Side-chain swaps in a nanobody against a putative plasmid stabilization protein

The starting design was a 121-residue nanobody (VHH) modelled against a putative plasmid stabilization protein from Pseudomonadaceae.

Target sequence: MPQYRISNAARVDIVDILRLSQTQFGDQARQRYQALILAALQALADTPYRIGSHERGEVAPGLRSYHLSYSRQQAKHPHGTVKSPRHVVFYRVANDEVIEVVRLLHDAMDVQLHLADD

Starting design: QVQLQESGGGLVQAGGSLRLSCAASGRGLVIYYMGWYRQAPGKERELVATIYISGSTNYADSVRGRFTIARDNAKNTVYLQMNSLNPEDTAVYYCNALASSEPGSPLGNYWGQGTQVTVSS

This is the structural model for those sequences.
Amino acid sequence: MPQYRISNAARVDIVDILRLSQTQFGDQARQRYQALILAALQALADTPYRIGSHERGEVAPGLRSYHLSYSRQQAKHPHGTVKSPRHVVFYRVANDEVIEVVRLLHDAMDVQLHLADD
Amino acid sequence: QVQLQESGGGLVQAGGSLRLSCAASGRGLVIYYMGWYRQAPGKERELVATIYISGSTNYADSVRGRFTIARDNAKNTVYLQMNSLNPEDTAVYYCNALASSEPGSPLGNYWGQGTQVTVSS
Repeated sequence: MPQYRISNAARVDIVDILRLSQTQFGDQARQRYQALILAALQALADTPYRIGSHERGEVAPGLRSYHLSYSRQQAKHPHGTVKSPRHVVFYRVANDEVIEVVRLLHDAMDVQLHLADD
Repeated sequence: QVQLQESGGGLVQAGGSLRLSCAASGRGLVIYYMGWYRQAPGKERELVATIYISGSTNYADSVRGRFTIARDNAKNTVYLQMNSLNPEDTAVYYCNALASSEPGSPLGNYWGQGTQVTVSS
């Protein structure tokens, strides 16, 4: 079964993303964003090189990116979908095709500045 | 509109300490993160330290263990405590925030004017 591992840094990123969503738009928005993140990670585990995935070797060797917007339609939630997701999953495909989730960063962030010292 | 005001820069001898402050102002602020970048003459701007909405922090390797970022949520202010300074820390230090000045508005990336830190040998 395809699987993913979430680094400690990425787990913290998810906490920050969900806190932002809750602070800006309330708990139902947070739940929708959580569903979106889970759908995206599962999609990458199923199809690691799917549409929306890009090589980011210029940032770090073997790094790939996947904007959450590409998983909007697959996110299931009783109260709707996230309309304008703003976060990007940074990951690598490890041996056994397991997804290693490195970070989740907002698309307005300078990726090189935020990943260069990992 | 979000405005960032830095203070606390100056001249200090090697081994000394400084504390930088950055106050964010705006109506109804939501701050995703605040932090400090620095730029020495002839060098590219580099990240120094950040603190995120949940309180998590990140530091550049070159400052880890010497610099501490902290936040006063009541004042929307972050502090950078810089200890054990060396001449390689000499740079203009810029405050940066990814924030929204109004509820529901997109986050914007905001920069302060910079404050000079000079470490003499």

Residues are numbered sequentially along each chain, not by an antibody scheme. Binder residues V30 and Y32 (CDR1), Y52, I53, S54 and S56 (CDR2), and S105 and L107 (CDR3) lay along the target helix spanning D16 to Q24. Binder Y33, Y37, Y52, L98 and N109 met a second target patch, from H106 to H114.

All structures and outcomes here were predicted by computation, not measured. Each mutant was made from, and compared with, the best design so far, called the reference.

Mutant 1. Here Y32F, Y33K, N58F and G104S sharply lowered predicted binding. In CDR1, Y32 had packed against target D16, I17 and L20, and Y33 against target M109 and H114, hydrogen-bonding to the latter. N58 and G104 had made little or no contact. The mutant had no reliable pose, so its contacts are unknown, but lysine may have been a poor substitute for a packed ring.

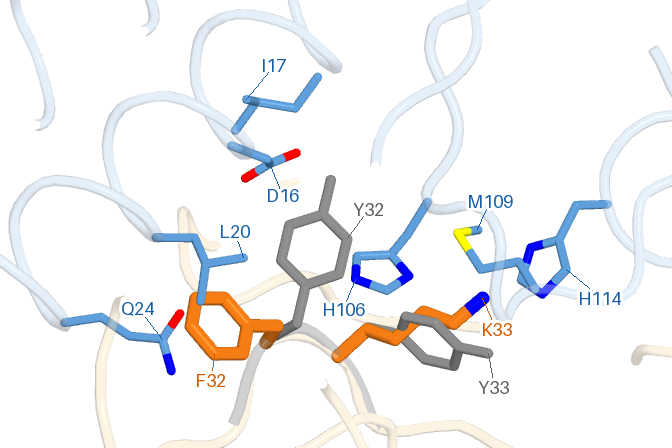
Y32F and Y33K laid onto the earlier pose near target D16, L20, M109 and H114, with old side chains gray, new ones orange and target residues blue. Throughout, dashed lines are the polar contacts of just the one model drawn; the text counts only contacts that most of the models share.

Mutant 2. With I53N, S54I and G104D, the predicted binding was much weakened relative to the reference. In CDR2, I53 had rested on target D16, R19 and L20, while S54 hydrogen-bonded to target D16. The swaps made a greasy position polar and removed a hydroxyl beside an acid, either of which could explain why no pose was convincing.

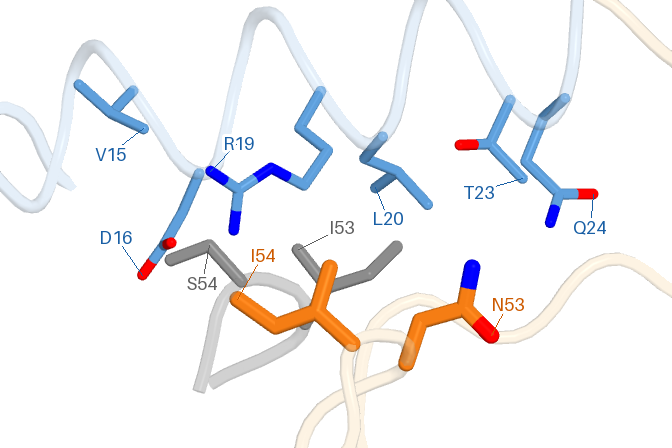
I53N and S54I near target D16, R19 and L20.

Mutant 3. The Y32S, N58L and S100A mutant was predicted to bind far more weakly than the reference. It did not dock reliably. Since N58 had no stable contact and S100 only grazed target Q24, the likeliest cause was the loss of the ring covering target I17 and L20.

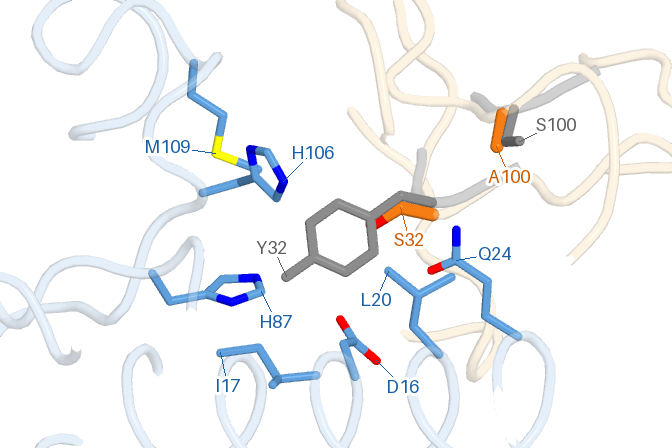
Y32S and S100A near target I17, L20 and Q24.

Mutant 4. For S56I, S100G, S101T and S105D, the predicted affinity declined steeply. Isoleucine could not replace the hydrogen bond from S56 to target D16. Of the CDR3 positions, only S105 had held a firm contact, through its backbone to target Q24. With no dependable pose, the cause remained uncertain.

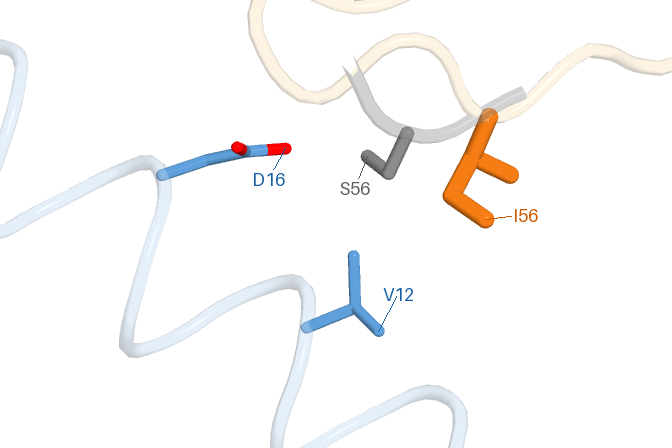
S56I near target V12 and D16.

Mutant 5. Here S56R, N58T, S105D and G108D raised predicted binding. Where serine had made a hydrogen bond, R56 packed against target V12 and formed salt bridges with target D13 and D16, although it also approached the like-charged target R103. T58 gained packing on target D117, and framework L47 on target L113. D105 kept the backbone bond to target Q24, and D108 made no stable contact. A long, positive side chain reaching two acids plausibly helped, but no swap was tested alone. All four were carried forward as the new reference.

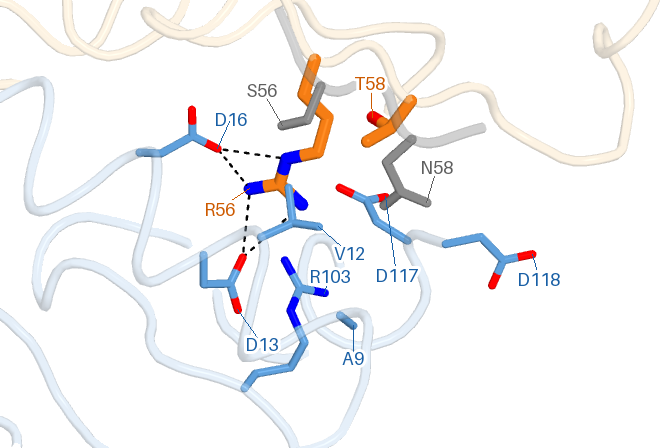
S56R and N58T near target V12, D13, D16, R103 and D117.

Mutant 6. With Y33S, I53V and P103S, the predicted binding fell far below that of the reference. Serine removed the ring lying on target M109 and H114, and valine shortened I53, which now also reached target T23. P103 had no stable contact. Thinner packing on both patches may explain the lack of a reliable pose.

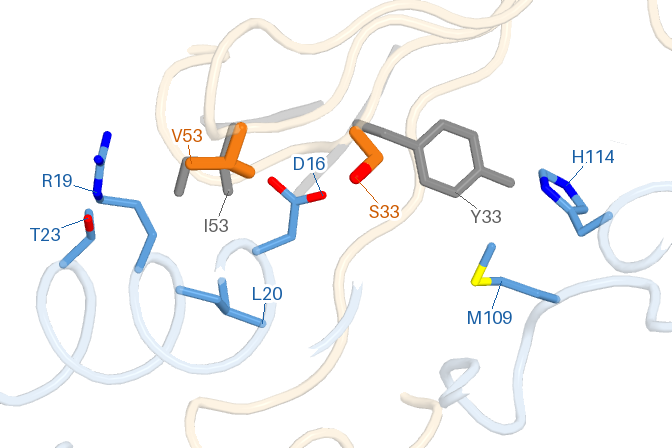
I53V and Y33S laid onto the earlier pose near target L20, T23, M109 and H114.

Mutant 7. The Y52R, I53F and L107V mutant was expected to bind far more weakly. Y52 had spanned target D16 and M109, and L107 in CDR3 had spanned target L20 and H106. The mutant did not settle into a pose. Its swaps replaced a ring with a charge, enlarged I53 and shortened L107, so any could have spoiled the fit.

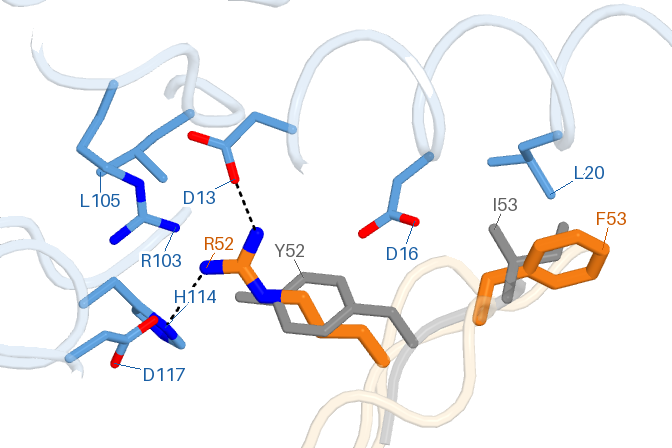
Y52R and I53F near target D13, D16, L20 and R103.

Mutant 8. For Y32D, I53V and N109S, the predicted affinity dropped sharply, and no credible pose emerged. Aspartate placed a negative charge where Y32 had packed on target D16 and L20, which may have been repulsive. The other swaps trimmed I53 and shortened N109, which had hydrogen-bonded to the backbone of target A108.

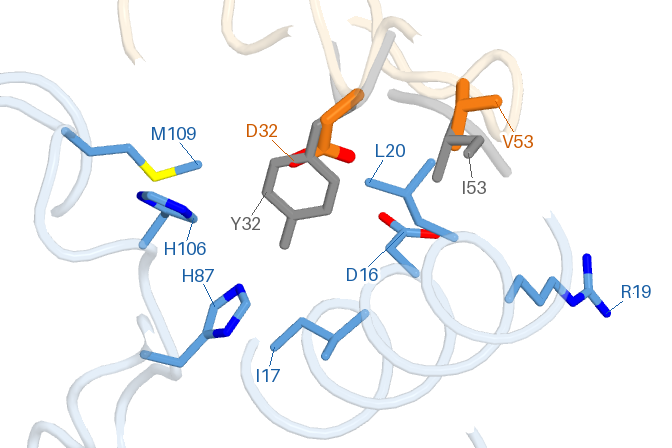
Y32D and I53V near target D16, I17, R19 and L20.

Mutant 9. Here Y52F, R56L and L98R greatly lowered predicted binding. Leucine could not form the salt bridges of R56 with target D13 and D16, arginine brought charge to where L98 had packed on target H106, and Y52 lost its hydroxyl. Without a reliable pose, these effects could not be separated.

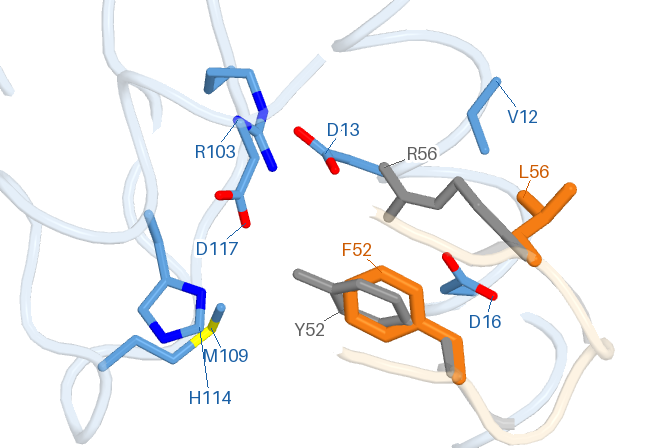
R56L and Y52F laid onto the earlier pose near target D13, D16 and M109.

Mutant 10. With Y33F, T58N, S100A and G104D, the predicted binding was weakened relative to the reference. F33 still packed on target M109 and H114 but lacked the hydrogen bond. N58 only brushed target D117 and D118, and A100 and D104 remained marginal. Binder L47 lost target L113 and binder Y52 lost target M109, while P103 gained a backbone bond to target Q24. Looser packing overall may account for the decline.

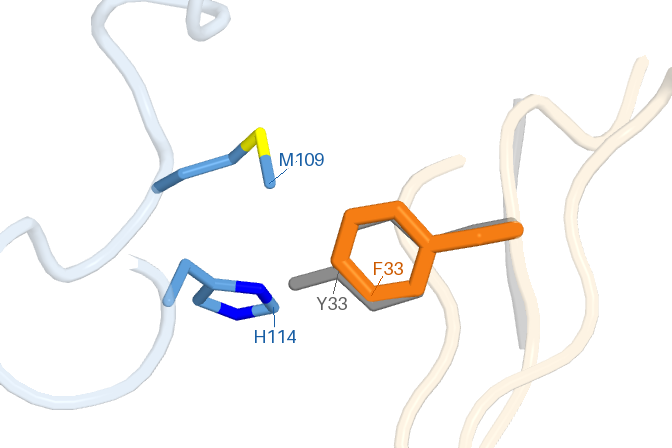
Y33F beside target M109 and H114.

Mutant 11. The Y32I, Y33F, Y52A and L107V mutant was predicted to bind far more weakly than the reference. It had no trustworthy pose. Two rings were removed and a leucine shortened, probably stripping cover from target D16, L20, H106 and M109.

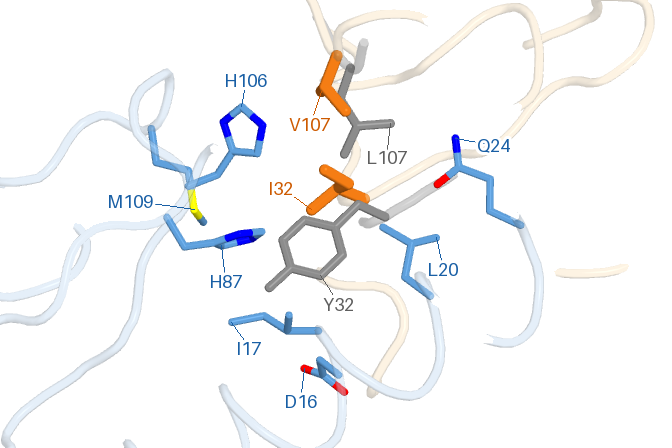
Y32I and L107V near target D16, L20 and H106.

Mutant 12. For Y32D, R56Y, D105V and L107M, the predicted affinity declined steeply. The mutant gained an acid near target D16 and lost the arginine that had paired with it, a plausible reason for its failure to dock reliably. The swaps at D105 and L107, previously touching target Q24 and target L20 and H106 respectively, could not be judged separately.

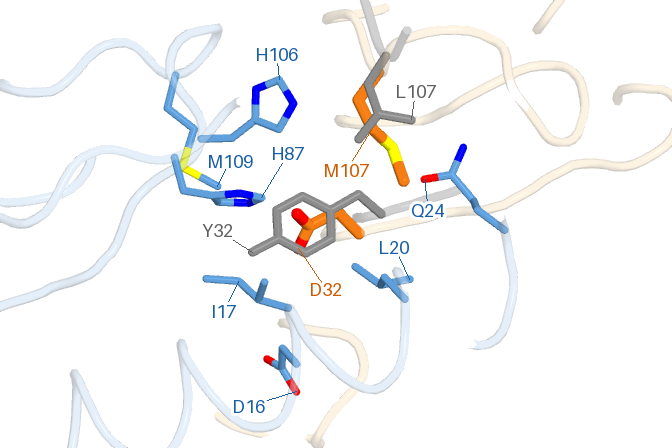
Y32D and L107M near target D16, L20 and H106.

Mutant 13. Here Y33N, I53V and N109Q sharply lowered predicted binding, leaving no convincing pose. Asparagine offered a polar group but no ring for target M109 and H114, and valine again reduced the bulk against the helix. Glutamine kept the amide of N109, though perhaps at the wrong distance for the backbone of target A108.

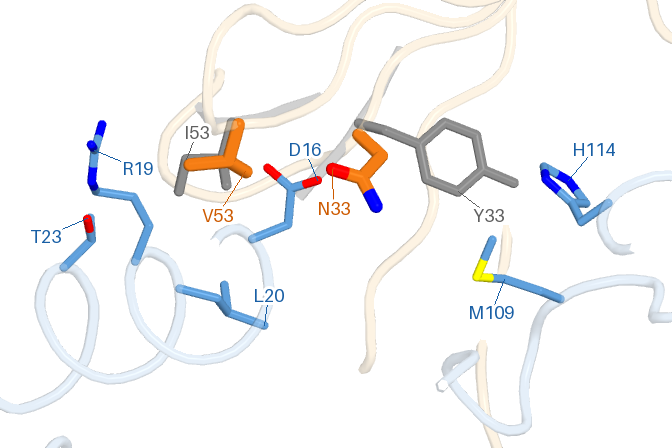
I53V and Y33N laid onto the earlier pose near target L20, M109 and H114.

Mutant 14. With V30H, T50L, I53E and L98T, the predicted binding was much weakened. V30 had packed on target T23 and L98 on target H106, while T50 grazed target H114. No pose was reliable. Three nonpolar contact residues became polar or charged, and glutamate at 53 may have been especially unsuited to target D16 and L20.

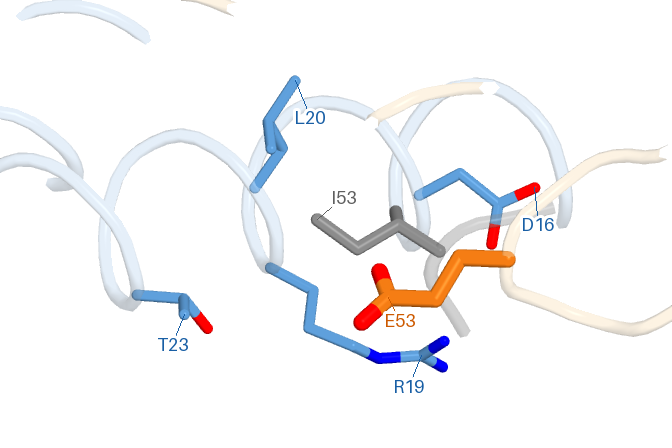
I53E near target D16, R19, L20 and T23.

Mutant 15. The Y52F, T58S, G104A and N109D mutant was predicted to bind about as well as the reference, but in a different pose. F52 left target D16 and M109 for target V15, L18 and R19, and D109 hydrogen-bonded to target Q34 instead of A108. S58 grazed target Q22 and T23, and A104 grazed target M1 and P2. The tie therefore did not show that the original site tolerated these swaps, and the reference was kept.

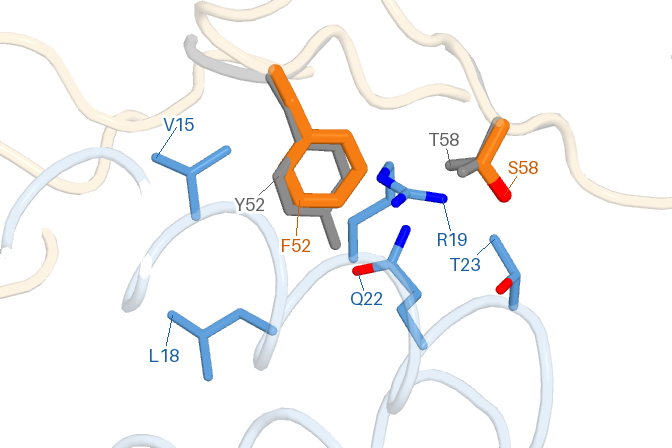
Y52F and T58S, with the old binder laid onto the new pose, near target V15, L18, R19, Q22 and T23.

Mutant 16. For Y33F, P103Q and G104S, the predicted affinity improved. Unlike P103, Q103 engaged the helix, hydrogen-bonding to the backbone of target T23, packing on target Q24 and bonding to it through its own backbone. S104 packed on target F25, which glycine had only brushed. F33 kept its packing on target M109 and H114 without the hydrogen bond. Since Y33F also appeared in the weaker mutant 10, the new CDR3 contacts are the likelier, though unproven, source of the gain. All three swaps entered the reference.

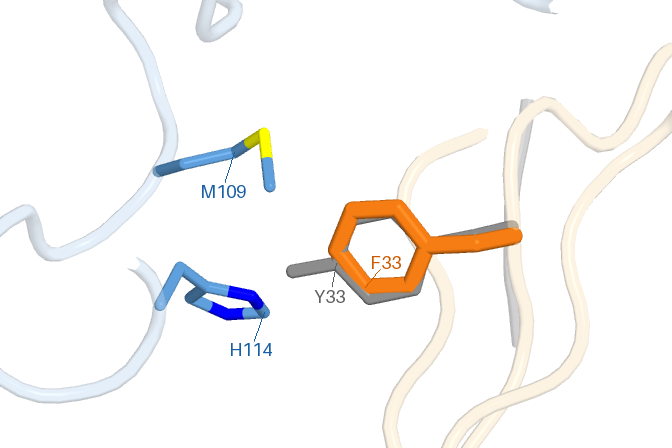
Y33F beside target M109 and H114.

Mutant 17. Here Y52K, T58Y, D105H and N109Y greatly lowered predicted binding. Lysine replaced the ring between target D16 and M109, and bulkier rings took the positions facing target D117, Q24 and A108. Lost packing or crowding may have contributed, but the model gave no dependable pose to show which.

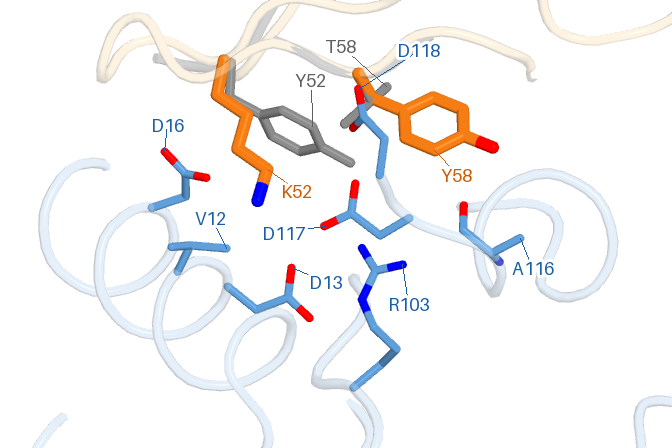
Y52K and T58Y laid onto the earlier pose near target D13, D16 and D117.

Mutant 18. With I53V, T58N and L107A, the predicted binding fell far below that of the reference, with no reliable pose. I53 and L107 had both packed on target L20, so shrinking them together probably left it poorly covered. The threonine that had packed on target D117 was also lost.

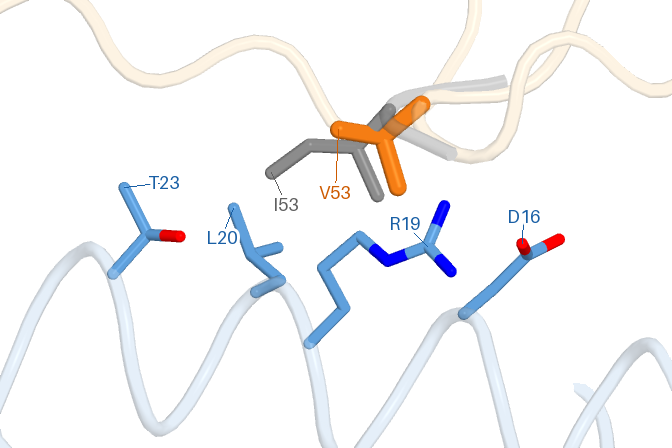
I53V near target D16, R19, L20 and T23.

Mutant 19. The I53L, S54Y and R56F mutant was predicted to bind far more weakly. It did not dock convincingly. Rings replaced the serine and arginine that had bonded to target D16, probably depriving that acid of well-placed partners, while leucine reshaped the neighbouring packing.

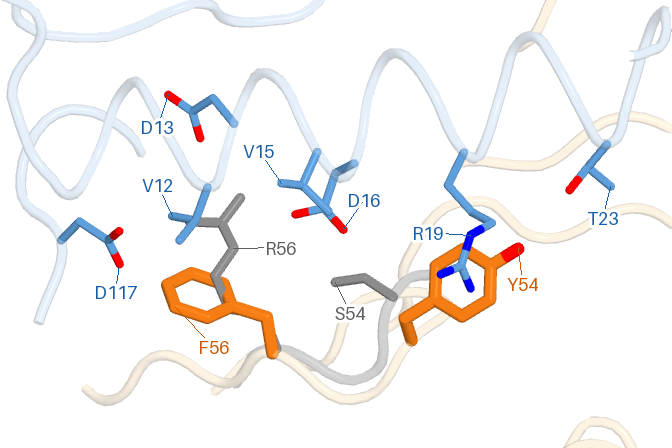
R56F and S54Y laid onto the earlier pose near target V12, D13 and D16.

The best design was mutant 16, which carried Y33F, S56R, N58T, P103Q, G104S, S105D and G108D. It was predicted to bind far better than the start, with a confidently modelled interface that also included a salt bridge from framework R64 to target D118.

Final design: QVQLQESGGGLVQAGGSLRLSCAASGRGLVIYFMGWYRQAPGKERELVATIYISGRTTYADSVRGRFTIARDNAKNTVYLQMNSLNPEDTAVYYCNALASSEQSDPLDNYWGQGTQVTVSS

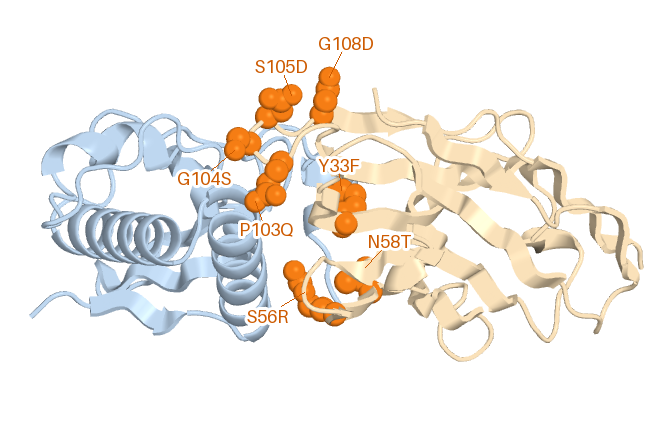
The final complex, with the target pale blue, the binder pale orange and side chains that differ from the start as orange spheres.

For this target, the predictions favor a binder that grips the helix from V12 to F25 together with the patch from H106 to D118. At the helix's acidic end, they favor a small hydrogen-bonding residue at binder position 54 and arginine at 56, facing target D13 and D16. Around target L20, they favor binder Y32, I53 and L107; every mutant that altered one of these lost its pose, even when the swap was conservative. At the far end, they favor binder Q103 and S104 against target T23 to F25, with a backbone bond from position 105.

On the second patch, the predictions favor an aromatic ring at binder position 33, with or without its hydroxyl, and tyrosine at 52, both against target M109. Binder Y37, T58, L98 and N109 complete this contact. The predictions disfavor shrinking or charging the packing residues, placing acids near target D16, and putting hydrophobic or aromatic side chains at 54 or 56. Because the swaps always came in groups, these preferences are inferences from combinations.